# Tuning a minibinder against a HIT domain-containing protein

The target is a HIT domain-containing protein from Vitrella brassicaformis.

Target sequence: MAYDQENIFKKIIEGAVPCFKIFETDHCIAILDAFPMVRGHSLLIPKAEVVTLMDLQPDTAANVLKELPRLCKAVMAATNADGVNVFQNNLPSAGQVVMHAHFHVVPRFTGDNLMRFPGSAKTMIDQQEGGAVLAQIQAKMDDQTQEGGTGET

Starting minibinder: MDAAEIFAEEAHELMERYKDDERIVIRFLARDPNYAVFIRYRDSPDPMYVLYLDPDDKLRIVSVGDDDELREIADELADKFKERSARQ

Predicted structure:
């Protein structure tokens, strides 16, 4: 999917649209969500012009994601949260709305029922099906035989 | 009256009009020197329209998704801003 320069997160990164900025690095910006699910709901937004996580170069991804631990600690401490979710949605079928990659940091409280997934399977995966799925995924991993990371060897 | 004051006044008038609306939410955010209006449905993150002033005091609109009703509200705000700014 082509990246659209006119999306709201790009305008926030450029400084045209106001936000509640938590911090900024060369690679990302952390802000409050303007329409929070709960008080303290924050976003970590790569400055790289990519729609999905899969479009991030490995080194860029590392430089963005290394900021998550300290953001999560600060959000939990500031809200007295009992836990925190970190999630990132890729493409509309997974709930992505703004087509600029961003990570949600959502403080959680015992009993809040804020985010629930469909029930997990109550039985173990079938062994034959598991083997088939594993092989299919591993084949796609092998097709990508590229070293990600920080530079040349 | 400068562009930011005109924009803020029109934004607050629009927010007042929709303050009791059960479907549509309008929010104004001012963090000097930047101002924006967010227009969306209360129950969904999209569609959404955001109006802001660029550094040249021109009103811009960005959107997530597409919706005739929300677009009309955004266009009304933009038209009122243009009318008042033209009188300066």
């Amino acid at each position: 999917m082509a990246y659209d320069q006119e999306n709201i997160f790009k305008k926030i990164i450029e400084g045209a649209v106001p936000c509640f900025k938590i911090f900024e690095t060369d690679h990302c910006i952390a802000i409050l969500d303007a329409f929070p699910m709960v008080r303290g709901h924050s976003l970590l937004i790569p400055k790289a012009e990519v729609v999905t996580l899969m479009d991030l170069q490995p080194d860029t991804a590392a430089n963005v994601l290394k900021e998550l631990p300290r953001l999560c600690k600060a959000v939990m401490a500031a809200t007295n949260a009992d836990g925190v979710n970190v999630f990132q949605n890729n493409l509309p079928s997974a709930g992505q709305v703004v087509m600029h990659a961003h990570f949600h940091v959502v403080p959680r409280f015992t009993g809040d029922n804020l985010m629930r997934f469909p029930g997990s399977a109550k039985t173990m995966i079938d062994q034959q099906e598991g083997g088939a799925v594993l092989a299919q995924i591993q084949a796609k991993m092998d097709d990508q035989t590229q070293e990600g990371g920080t530079g040349e060897t | 009256m400068d562009a930011a004051e005109i924009f803020a006044e029109e934004a607050h008038e629009l927010m007042e009009r929709y303050k009791d609306d059960e479907r549509i939410v309008i929010r104004f955010l001012a963090r000097d020197p930047n101002y924006a209006v967010f227009i969306r449905y209360r129950d969904s993150p999209d569609p959404m329209y955001v109006l802001y002033l660029d550094p040249d005091d021109k009103l811009r609109i960005v959107s997530v998704g597409d919706d005739d009703e929300l677009r009309e509200i955004a266009d009304e705000l933009a038209d009122k801003f243009k009318e008042r700014s033209a009188r300066q």

All structures and effects described here come from computational prediction, not from measurement.

## The binder's sheet and the target's Pro18 loop

Step 1 makes two replacements in the binder: A36M on strand 2, where alanine touches target Pro18, and V62L on strand 4, where valine meets target Ile8 and Lys11. Predicted binding is greatly reduced, and no reliable complex emerges. Methionine may overfill the space beside Pro18, or leucine may have the wrong shape. The starting design remains the current lead.

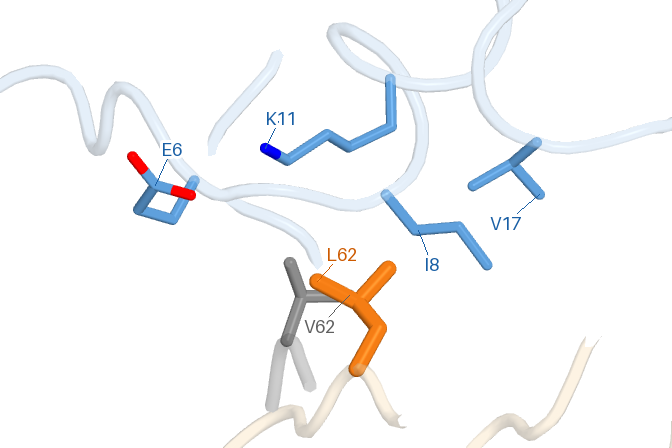
V62L near target Ile8 and Lys11, with the old side chain gray, the new one orange and target residues blue. Each close-up shows one of several predicted models, with close polar atoms joined by dashes; the description keeps to bonds found in a majority of the models.

Step 2 combines N34K and R40K on strand 2. Binder Asn34 hydrogen-bonds to the backbone of target Gly15 and touches Ala16 and Pro18, while binder Arg40 rests on target Phe35. Predicted binding is improved, and this becomes the current lead. Lys34 lies against Gly15 and Pro18 without the hydrogen bond, and Lys40 retains Phe35. Lysine's flexible hydrocarbon stem may suit these nonpolar surfaces, though neither replacement can be credited alone.

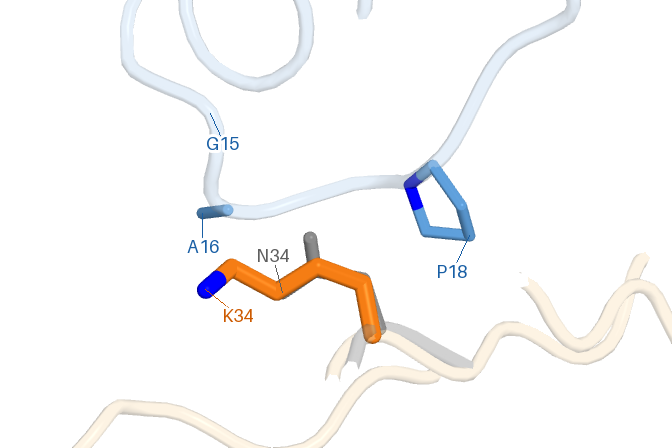
N34K beside target Gly15, Ala16 and Pro18.

Step 3 pairs R31E with L53T. Binder Arg31, on strand 1, touches target Pro18 and hydrogen-bonds to the Cys19 backbone; binder Leu53, on strand 3, only grazes target Ala16. The predicted effect is strongly negative. Glu31 keeps a bond to Cys19 but loses Pro18, and Thr53 stays marginal. The hydrogen bond alone may be insufficient, although Thr53 could also disturb the binder's fold.

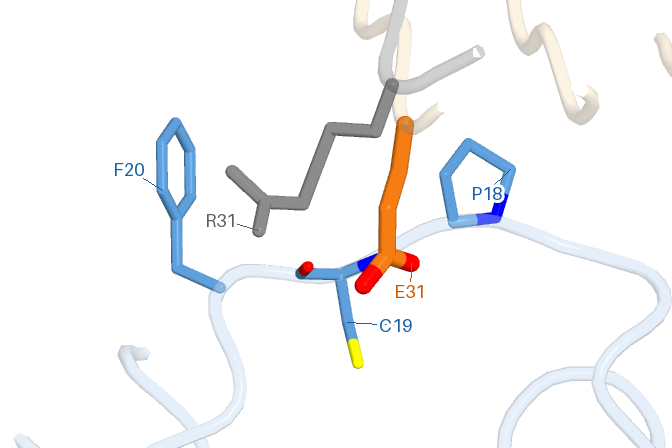
R31E with target Pro18, Cys19 and Phe20.

In step 4, K34E reverses the charge of the binder residue beside target Gly15 and Pro18, and M48F replaces a strand 3 methionine touching target Phe35. Predicted binding is much weaker. Both positions keep their partners, and Phe48 even reaches target Ile8, so the contacts do not explain the loss.

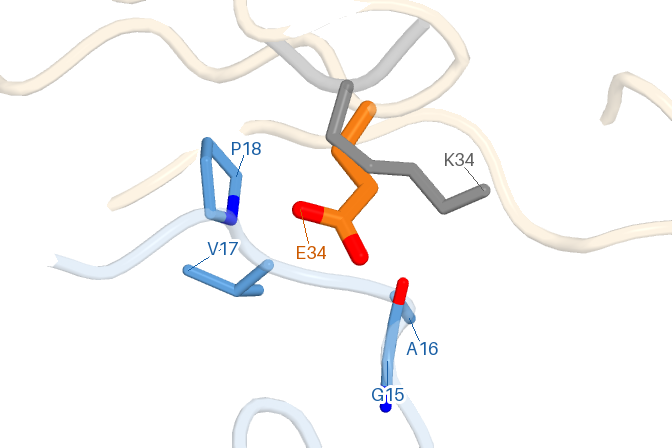
K34E alongside target residues Gly15 through Pro18.

## The surfaces around target Phe20, Phe35 and Ile8

Step 5 alters two binder aromatics with F38Y and Y52V. Phe38, on strand 2, meets target Phe35, and Tyr52, on strand 3, spans target Lys11, Ala16 and Val17. The pair is predicted to be very damaging, leaving the binder's placement uncertain. Valine probably cannot cover what the tyrosine ring does, and the added hydroxyl at 38 may fit poorly in a nonpolar contact.

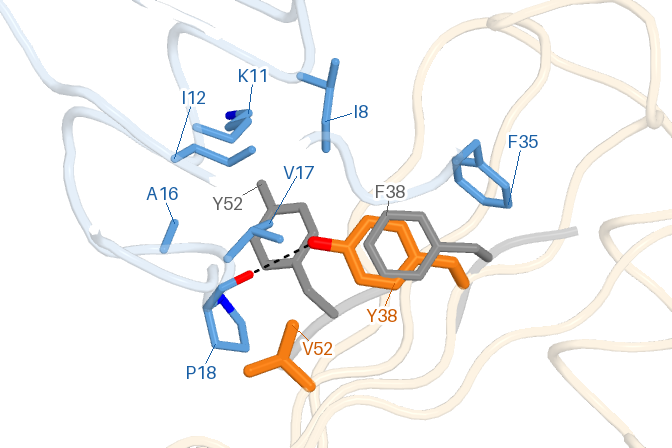
Y52V and F38Y with target Lys11, Ala16, Val17 and Phe35.

Step 6 tries L29I, at a strand 1 leucine lying against target Pro18 and Phe20, together with M48A, at the binder methionine next to target Phe35. Predicted binding is sharply reduced, with no dependable binding mode. Isoleucine branches nearer the backbone than leucine and may fit the two rings less well, while alanine removes most of the side chain at 48.

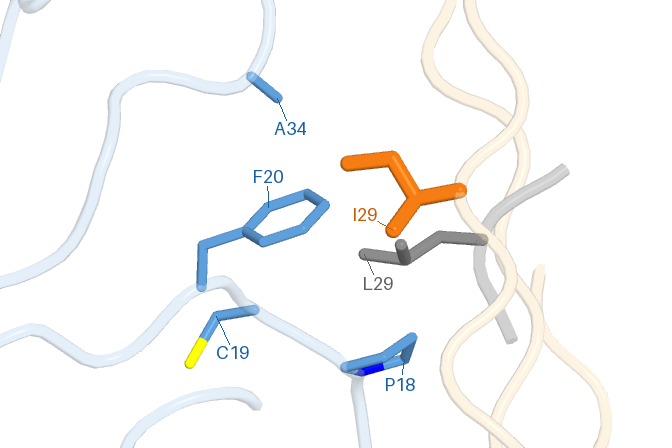
L29I near target Pro18 and Phe20.

Step 7 is a single replacement, V50L, at a strand 3 valine touching target Ile8. Predicted binding becomes far weaker. Leu50 keeps Ile8 and adds target Val17, but binder Val62 loses its own contact with Ile8. The larger side chain seems to crowd a neighbor away, so a new contact can cost more than it brings.

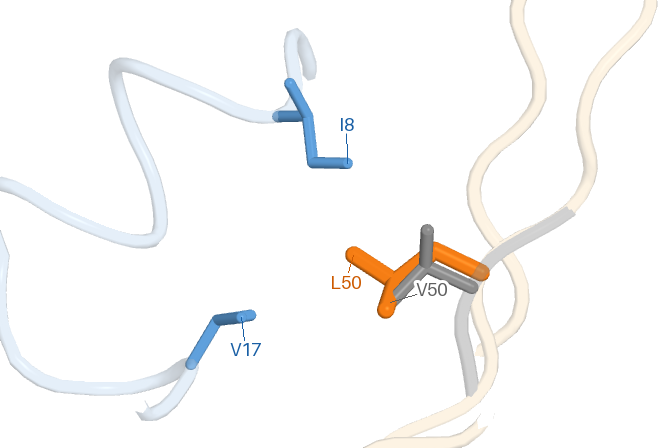
V50L with target Ile8 and Val17.

## Binder strand 1 and target Pro18, Cys19 and Phe20

The current lead still has Arg31 against target Pro18 and the Cys19 backbone, and Phe38 against target Phe35. Step 8 introduces R31V and F38P. The predicted effect is severely negative, and the complex cannot be modelled with confidence. Valine has no side-chain hydrogen-bonding group, and proline lacks the backbone NH used in strand pairing. Either could be responsible.

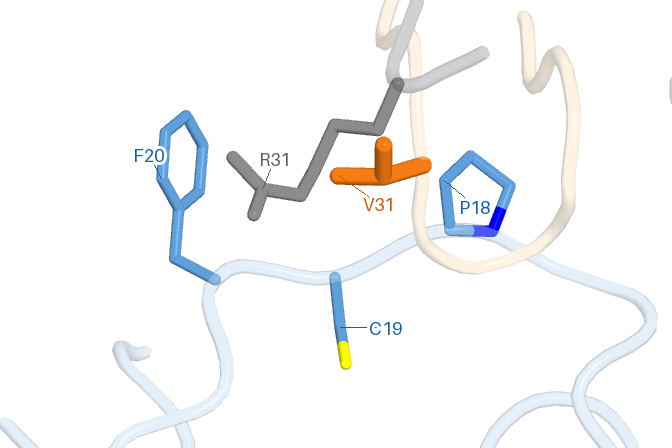
R31V, laid onto the earlier design's pose, near target Pro18, Cys19 and Phe20.

Step 9 makes R31Y alone, exchanging the same arginine at target Pro18 and Cys19 for an aromatic residue. Predicted binding is greatly reduced, and no convincing arrangement is found. This isolates the position. Taken with the glutamate and valine variants, it suggests that arginine supplies a useful combination: a long stem to lie along Pro18 and a polar tip to reach the backbone.

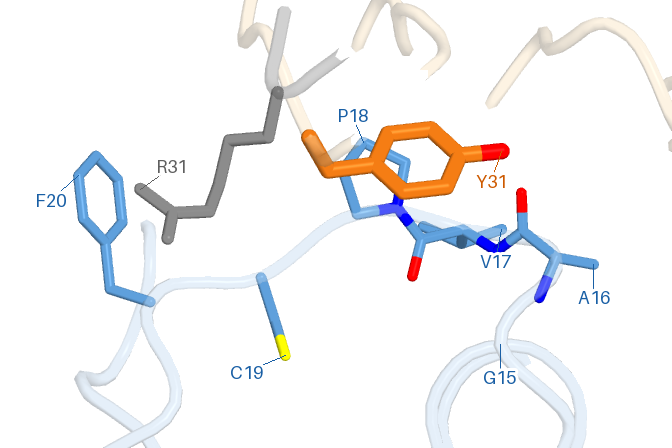
R31Y, superimposed on the earlier design's pose, beside target residues Gly15 through Phe20.

Step 10 brings R27L and L29H to strand 1. Binder Arg27 just brushes target Phe35, whereas binder Leu29 sits on target Pro18 and Phe20. Together they are predicted to be highly damaging, and the binder has no well-defined position. Polar histidine is plausibly a poor partner for this hydrophobic patch, but Leu27 may contribute too.

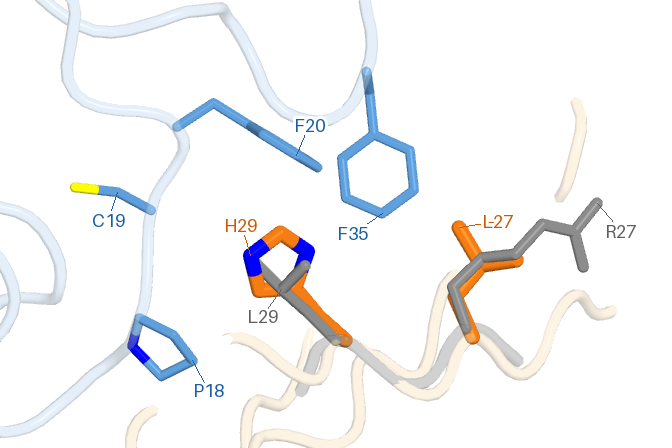
L29H and R27L with target Pro18, Phe20 and Phe35.

## Aliphatic contacts across the interface

Step 11 applies V62Q and V64W. Binder Val62 touches target Ile8 and Lys11, and binder Val64, in a loop, touches target Val97 and Val98. Predicted binding is much weaker, without a trustworthy model of the complex. Glutamine may put a polar amide against Ile8, and tryptophan may be too bulky for the loop site.

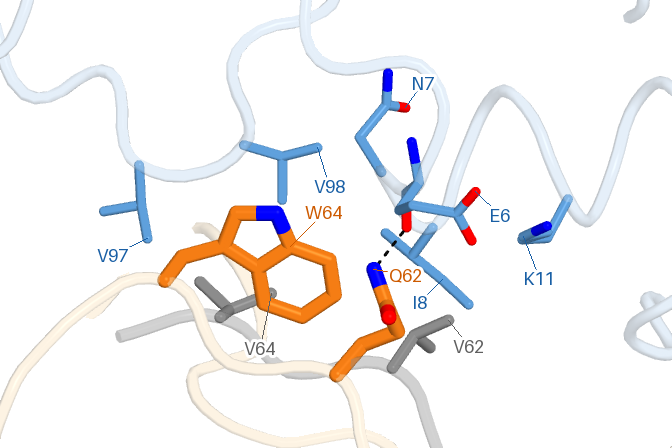
V64W and V62Q with target Ile8, Lys11, Val97 and Val98.

Step 12 uses L29A alone to shorten the binder leucine that covers target Pro18 and Phe20. The predicted effect is strongly negative. Ala29 loses Phe20 and scarcely reaches Pro18, which suggests that covering these rings is central to the interface.

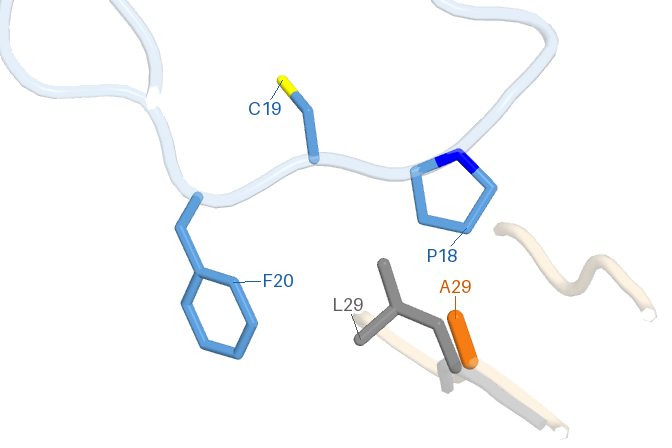
L29A facing target Pro18, Cys19 and Phe20.

Step 13 changes that leucine again, with L29V, and adds K40L at the binder lysine on target Phe35. Predicted binding is substantially reduced, and the modelled docking is unreliable. Leu40 may share the blame, but every variant at 29 is consistent with a need for leucine's particular reach and shape.

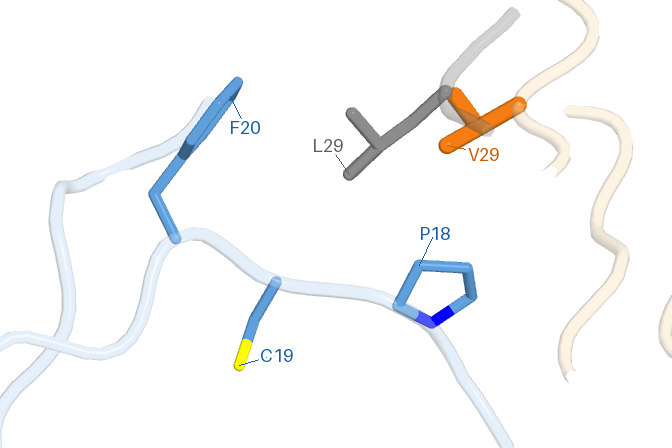
L29V next to target Pro18, Cys19 and Phe20.

Step 14 makes only V64I, enlarging the binder loop valine that meets target Val97 and Val98. It is predicted to be advantageous, and the variant becomes the current lead. Ile64 contacts target Ile8 instead, while binder Pro47 takes over from Met48 against target Phe35. One extra methylene, far less bulk than tryptophan adds, seems to let the interface settle into a better fit.

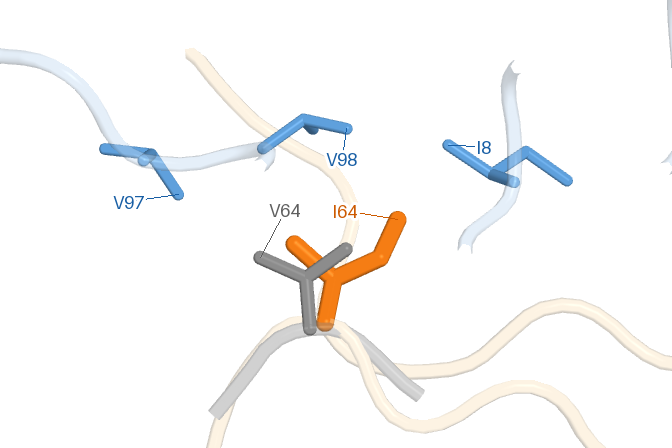
V64I with target Ile8, Val97 and Val98.

Step 15 joins H12K and V62I. Binder His12, on helix 1, has no persistent target contact, and binder Val62 now touches target Asn7 and Ile8. Predicted binding is stronger, and both replacements are kept. Ile62 holds those partners and adds target Lys11, although Ile64 loses Ile8; Lys12 still makes no lasting contact. Isoleucine may help by adding reach while keeping valine's branching near the backbone, which leucine and glutamine lack. An indirect effect of Lys12 remains possible.

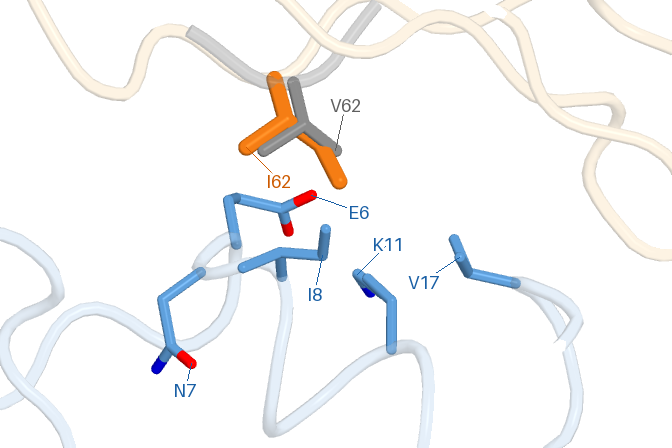
V62I near target Asn7, Ile8 and Lys11.

## What the target wants from a binder

The best design comes from step 15 and carries H12K, N34K, R40K, V62I and V64I. Its predicted binding is much stronger than that of the starting design, and its interface is modelled with confidence.

Final minibinder: MDAAEIFAEEAKELMERYKDDERIVIRFLARDPKYAVFIKYRDSPDPMYVLYLDPDDKLRIISIGDDDELREIADELADKFKERSARQ

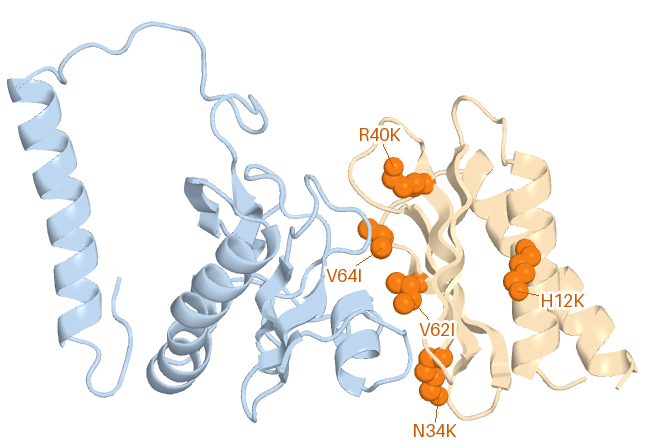
The whole final complex, with the target pale blue, the binder pale orange and side chains that differ from the start as orange spheres.

The predictions favor a largely nonpolar sheet face with closely fitted side chains. At target Pro18, Cys19 and Phe20, they favor binder Leu29 to cover the rings and Arg31 to combine packing with a backbone hydrogen bond. Shortening the first or making the second aromatic is each very damaging to predicted binding. Small Ala36 and long, flexible Lys34 complete the contact with Pro18.

Around target Asn7, Ile8 and Lys11, the predictions favor side chains branched near the backbone: valine at binder position 50 and isoleucine at 62. Isoleucine is also preferred at 64, even though it ends without a direct contact. Binder Tyr52 bridges target Lys11, Ala16 and Val17. Target Phe35 is met by binder Phe38, Lys40 and Pro47, and target Val97 by binder Asp46.

The predictions also argue against leucine at binder position 50. On weaker evidence from paired replacements, they discourage polar residues at 29 and 62, glutamate at 31 and 34, proline at 38, a small residue at 52, and bulky ones at 36 and 64.